Engineer: The target is 8-oxo-dGTP pyrophosphatase MutT, a NUDIX enzyme from Alphaproteobacteria: MSSKDKKQDRAGGTDETRQQYAALCYRRPGKKTKDLEILLITSRDTGRWVTPKGWPMNNKAPHEVAEQEAYEEAGIKGKISENPLGNFSYLKRLDDGTSVPCKVDLFPLLVRKTKTKFPEAEERVRRWTSLEEAVDMVHEHELKSLLMNFADQMK

The starting design is a 64-residue minibinder: MTRLERSIVEEIEELRRSVERLRELIESGKASDARIRRLAKKIALQHVFLMEWVAKYLRERAAQ

How does it sit on the target?

Analyst: All structures and outcomes here are computed predictions, not measurements. On binder helix 1, Arg3 and Arg6 pair with target Glu37, while Glu10 and Glu14 pair with target Arg27 and Arg126. Helix 2 offers Arg35 and Arg38 to target Glu122 and Glu123, and its Lys42 hydrogen-bonds to the backbone of that loop. Further along, binder Leu45, Gln46 and Phe49 gather around target Val125, and binder Trp53 rests on target Arg127.

Engineer: With that as the baseline, does Leu45Phe give the target a stronger partner?

Analyst: No, a weaker one is predicted. Leucine lies against target Val125, whereas phenylalanine meets target Gly47 instead. The ring may be too bulky for the original spot.

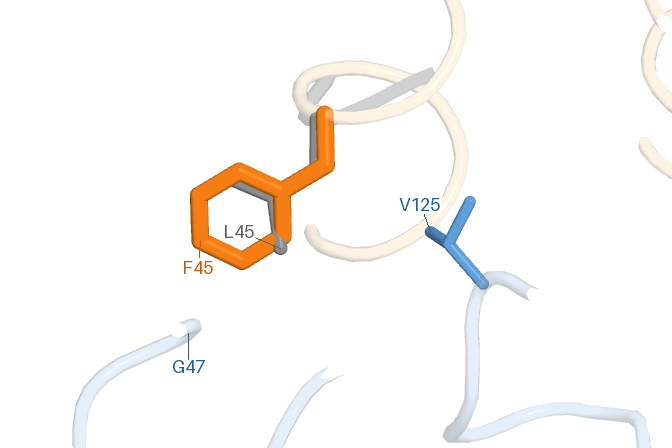
Leu45Phe near target Gly47 and Val125, with the old side chain gray, the new one orange and target residues blue. These views use one predicted model apiece and draw its polar contacts as dashes; some don't hold up in repeat predictions, and the text doesn't count them.

Engineer: What verdict would you give Glu14Thr?

Analyst: Unfavourable; predicted binding goes down. Glutamate forms a salt bridge with target Arg126, while the short, neutral threonine finds no lasting partner. Its helix 1 neighbours suffer too: Glu10 loses target Arg27, and Arg17 leaves target Thr116.

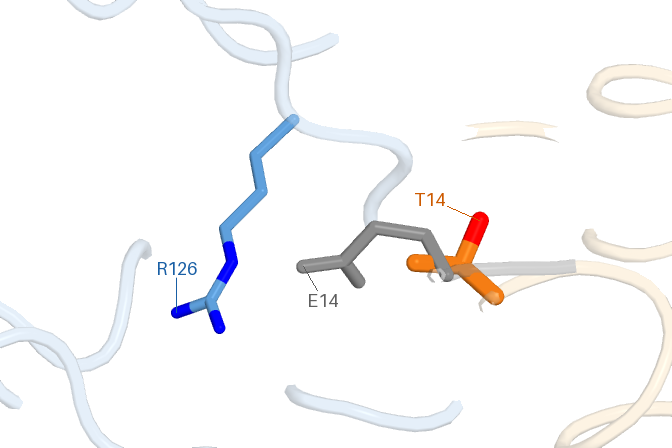
Glu14Thr beside target Arg126.

Engineer: Does Leu25Met strengthen the binder's hold?

Analyst: No, modelled binding stays roughly where it was, so leucine remains. Methionine reaches from helix 1 to lie against target Glu122, which leucine only grazes. Binder Arg35 stops packing against that same glutamate, so the effects may cancel.

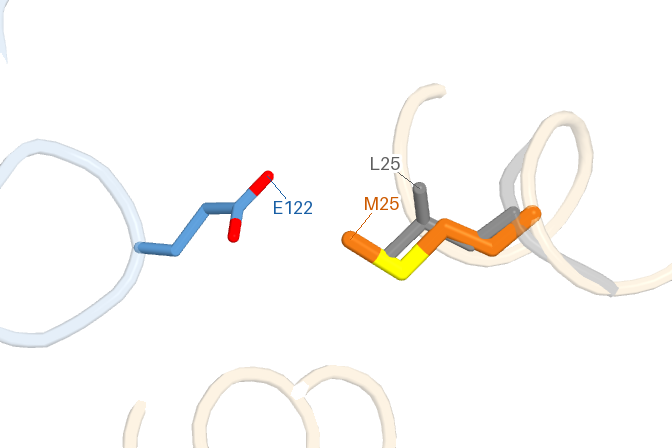
Leu25Met beside target Glu122.

Engineer: Is Leu39Ile + Gln46His harmful or helpful to the complex?

Analyst: Very harmful, by prediction. Both helix 2 positions keep their partners, target Glu122 and Val125, but binder Lys42 loses its hydrogen bonds to the backbone of target Ala121 and Arg124. That loss could explain the drop, though this round cannot separate the substitutions.

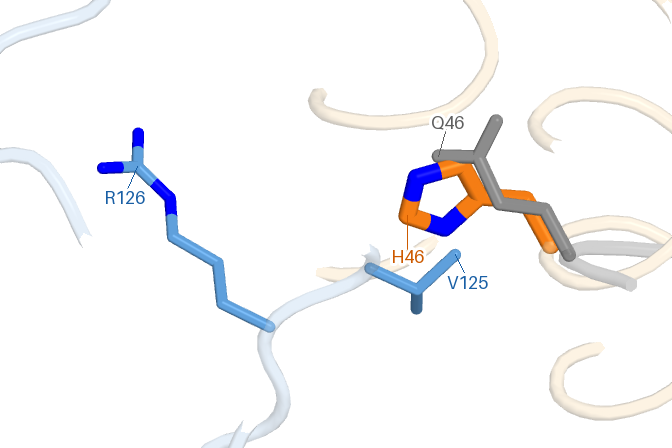
Gln46His with target Val125 and Arg126.

Engineer: Could you check whether Phe49Leu makes a stronger partner?

Analyst: Yes, a stronger one is predicted, and it becomes the baseline. Phenylalanine touches target Thr42, Trp49, Val125 and Arg127. Leucine keeps target Trp49 and Arg127 and adds a backbone hydrogen bond to the latter. The smaller hydrophobic side chain perhaps lets helix 2 settle more snugly against the target strand.

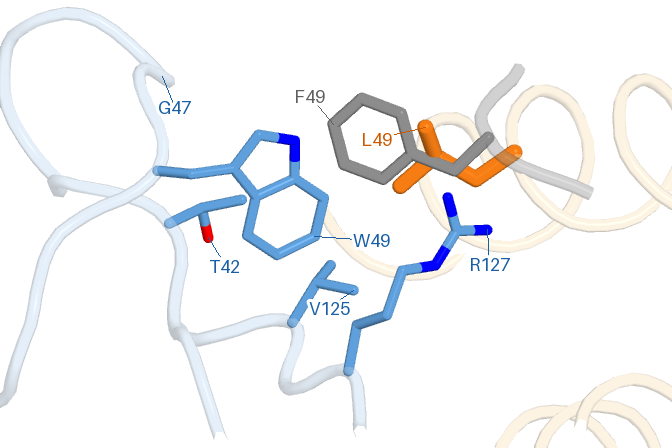
Phe49Leu among target Thr42, Trp49, Val125 and Arg127.

Engineer: What is your verdict on Leu39Pro?

Analyst: Strongly unfavourable; computed binding falls sharply. Proline hardly reaches target Glu122, where leucine rests, and salt bridges vanish between binder Arg35 and that glutamate and between binder Glu11 and target Arg127. Lacking a backbone amide hydrogen, proline probably distorts helix 2.

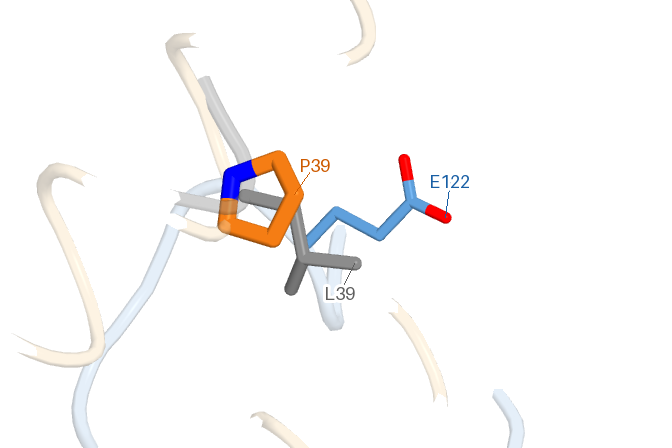
Leu39Pro beside target Glu122.

Engineer: Does Trp53Met tighten the hold on the target?

Analyst: No, predicted binding gets weaker. Methionine still touches target Arg127, but that arginine loses its salt bridge with binder Glu11 and both its packing and hydrogen bond with binder Leu49. The broad indole ring may hold it in place for those partners.

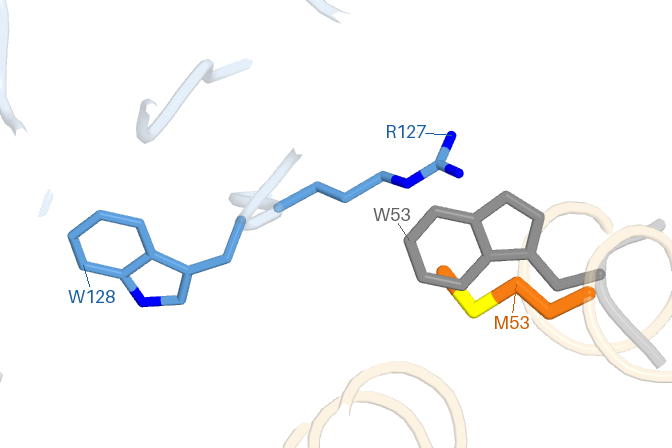
Trp53Met with target Arg127 and Trp128.

Engineer: Does Glu10Met + Leu39Thr help or harm?

Analyst: It is predicted to harm the complex badly. No reliable bound arrangement emerges, so the new contacts are unknown. Methionine lacks the charge that pairs with target Arg27, and threonine is a poorer helix former than the leucine facing target Glu122. Either could contribute.

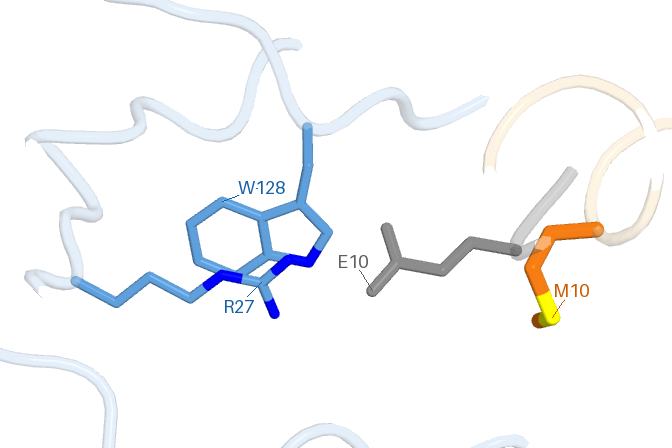
Glu10Met with target Arg27 and Trp128.

Engineer: Would Glu11Tyr give the target a stronger partner?

Analyst: No, the expected partner is weaker. This helix 1 position trades its salt bridge with target Arg127 for packing against that residue and target Val125. Binder Arg6 also loses target Glu37, and binder Leu49 its backbone hydrogen bond. The added packing apparently cannot repay the polar losses.

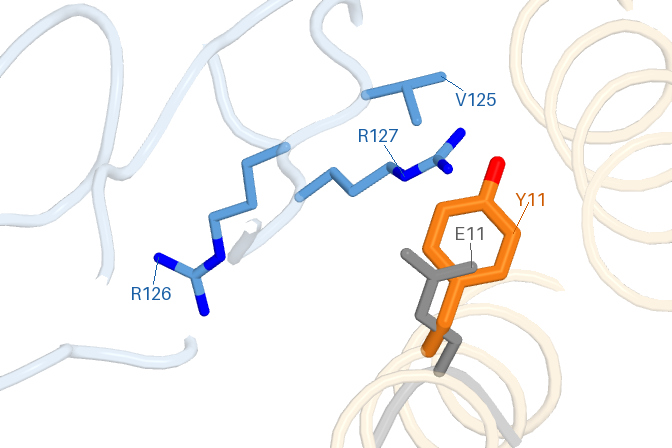
Glu11Tyr with target Val125, Arg126 and Arg127.

Engineer: How would you judge Arg38Val?

Analyst: Unfavourable; modelled binding declines. Valine still touches target Glu123 from helix 2 but cannot form arginine's salt bridge, and the pairing of binder Glu11 with target Arg127 also goes. A positive side chain seems better suited to this acidic loop.

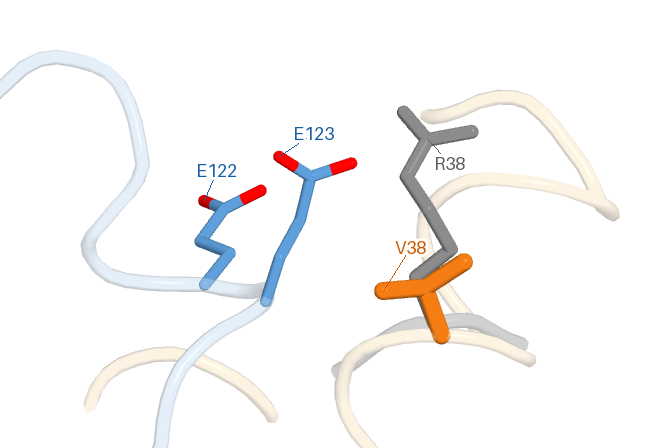
Arg38Val with target Glu122 and Glu123.

Engineer: Does Glu11Asp + Leu25Thr strengthen binding?

Analyst: No, it weakens in the prediction. Aspartate preserves the salt bridge with target Arg127, while threonine gives up leucine's faint contact with target Glu122. Binder Arg38 also loses its bridge to target Glu123. A looser hold on that loop is plausible, but neither substitution is isolated.

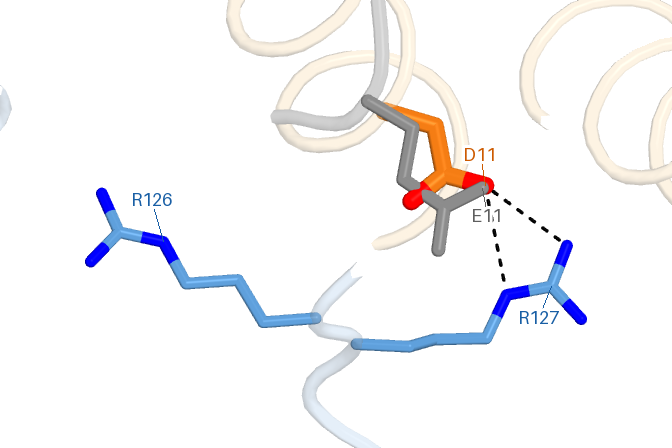
Glu11Asp with target Arg126 and Arg127.

Engineer: Is Arg35Asn + Gln46Tyr harmful or helpful?

Analyst: Severely harmful in the prediction, with the binder's placement too uncertain to read contacts. Asparagine removes a charge that pairs with target Glu122, and tyrosine may crowd the place where glutamine meets target Val125. Their separate effects are unknown.

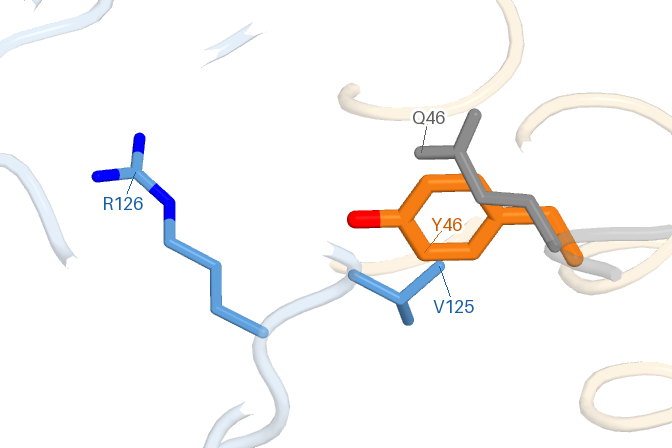
Gln46Tyr with target Val125 and Arg126.

Engineer: Does the target get a stronger partner from Arg3Val + Glu11Asp?

Analyst: Yes, a stronger one is predicted, and both join Phe49Leu in the baseline. Binder position 3 gives up a salt bridge with target Glu37 and a hydrogen bond to the backbone of target Lys34, but valine nestles against target Glu37, Thr129 and Ser130. Binder Asp11 keeps the bridge to target Arg127. Binder Ser7 gains a hydrogen bond to the backbone of target Trp128, and binder Leu49 shifts its packing from target Arg127 to Val125. Shorter side chains may let helix 1 sit closer, but the credit belongs to the pair.

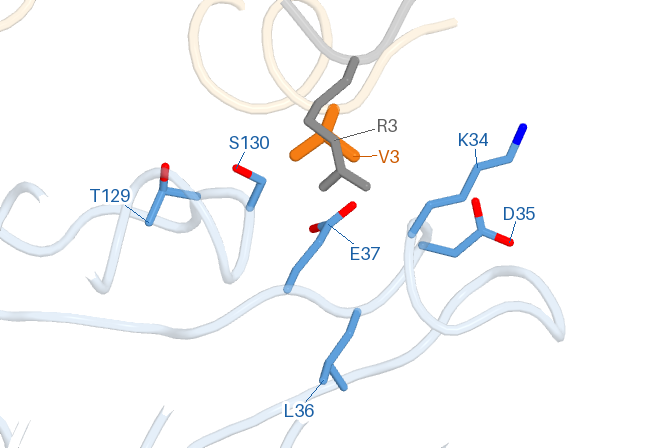
Arg3Val with target Lys34, Glu37, Thr129 and Ser130.

Engineer: What verdict does Ser7Phe get?

Analyst: Unfavourable; computed binding goes down. The ring touches target Glu37, Trp128 and Thr129 but sacrifices serine's hydrogen bond to the target backbone. Binder Val3 also loses target Glu37 and Ser130, suggesting crowding along helix 1.

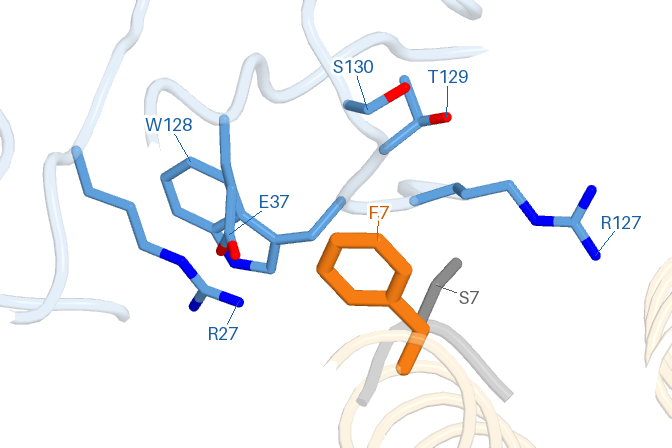
Ser7Phe with target Glu37, Trp128 and Thr129.

Engineer: Does Ser7Phe + Glu52Gly strengthen the hold?

Analyst: No, predicted binding is weaker than the baseline. Phenylalanine makes the same trade, at the same cost to binder Val3. Position 52 on helix 2 has no persistent target contact with either residue, so contacts say little about glycine's role.

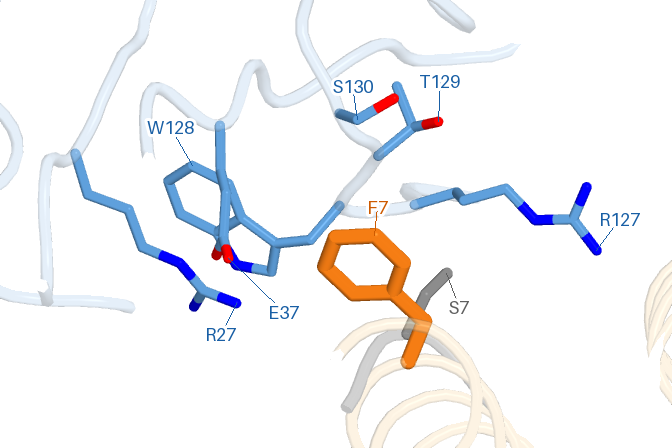
Ser7Phe with target Glu37, Trp128, Thr129 and Ser130.

Engineer: Would Asp11Ser + Glu14Gly help or harm the complex?

Analyst: The predicted harm is large, and no dependable docking remains. The pair removes the acids that bridge to target Arg127 and Arg126, and glycine may also destabilize helix 1. Lost charge pairing is a likely cause.

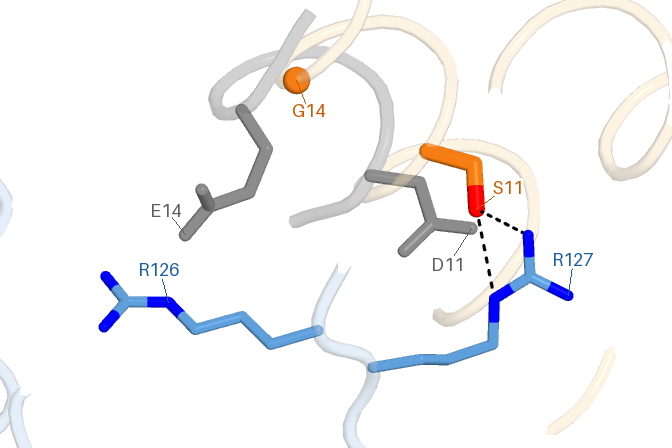
Asp11Ser + Glu14Gly with target Arg126 and Arg127.

Engineer: Could you check whether Trp53Arg yields a stronger partner?

Analyst: It yields a weaker one, as modelled. In this baseline, tryptophan covers target Arg127, Glu133 and Met137. Arginine bridges to target Glu133 and hydrogen-bonds to the backbone of target Trp128, but it puts positive charge beside target Arg127, and binder Lys56 loses its own bridge to that glutamate. As with methionine, the missing ring probably matters.

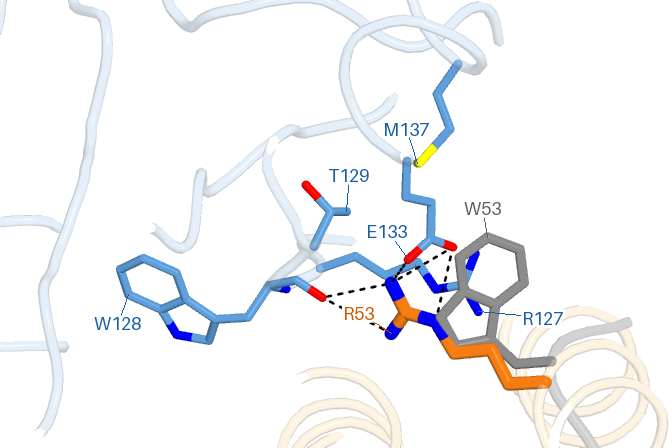
Trp53Arg with target Arg127, Trp128, Glu133 and Met137.

Engineer: What is the verdict on Arg6His + Asp11Tyr?

Analyst: Highly unfavourable; expected binding drops steeply. Histidine hydrogen-bonds to target Arg27 in place of arginine's bridge to target Glu37. Tyrosine leans on target Val125 in place of aspartate's bridge to target Arg127. Binder Leu49 also loses its backbone hydrogen bond and its contact with target Val125. These losses may compound one another.

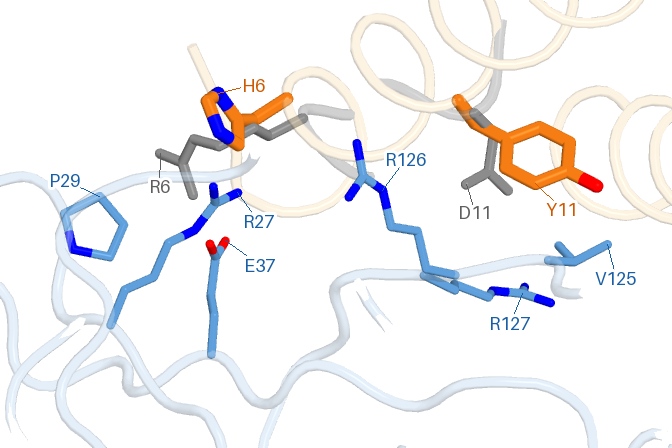
Arg6His + Asp11Tyr with target Arg27, Glu37, Val125 and Arg127.

Engineer: Does Leu39Ile alone strengthen binding?

Analyst: No, predicted binding is about level, so leucine stays. Isoleucine keeps the contact with target Glu122, although binder Arg38 loses its bridge to target Glu123, so that bridge alone may not be decisive. This also points to Gln46His, or the combination, in the earlier paired round, though the baseline has since changed.

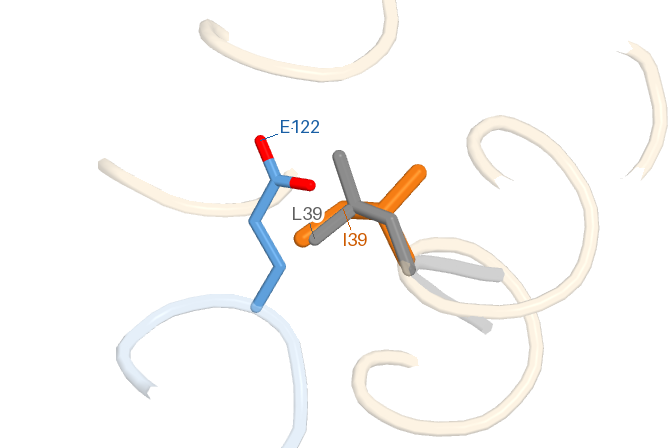
Leu39Ile beside target Glu122.

Engineer: Which design comes out best overall?

Analyst: The one carrying Arg3Val + Glu11Asp + Phe49Leu, which has a confidently modelled interface and is predicted to bind far better than the start: MTVLERSIVEDIEELRRSVERLRELIESGKASDARIRRLAKKIALQHVLLMEWVAKYLRERAAQ

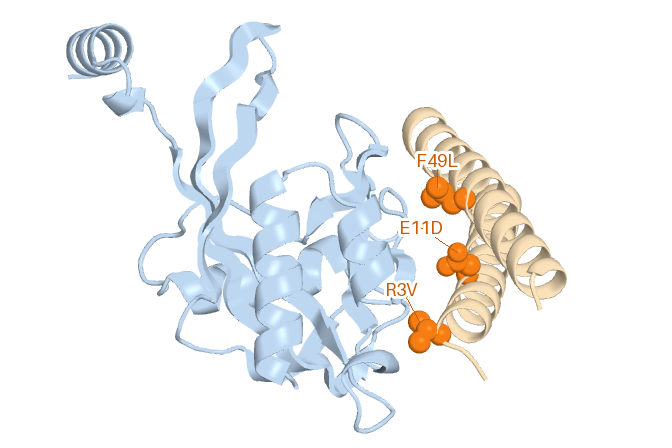
The whole final complex, with the target pale blue, the binder pale orange and the side chains from Arg3Val + Glu11Asp + Phe49Leu as orange spheres.

Engineer: What does this target want from a binder?

Analyst: On helix 1, the predictions favour acids at positions 10, 11 and 14, facing target Arg27, Arg127 and Arg126, and arginine at 6, facing target Glu37. They also favour a small hydrogen-bonding serine at binder position 7, and valine at 3 together with aspartate at 11.

On helix 2, they favour positive side chains at 35, 38 and 42 along the target's acidic loop, leucine or isoleucine at 39, and Leu45, Gln46 and Leu49 around target Val125. Binder position 53 does best with tryptophan's broad ring against target Arg127.

They argue against aromatic rings at binder positions 7, 11, 45 and 49, and probably 46, as well as proline within helix 2 and removal of the helix 1 acids. Extra packing tends not to raise predicted binding when it displaces a salt bridge or a backbone hydrogen bond.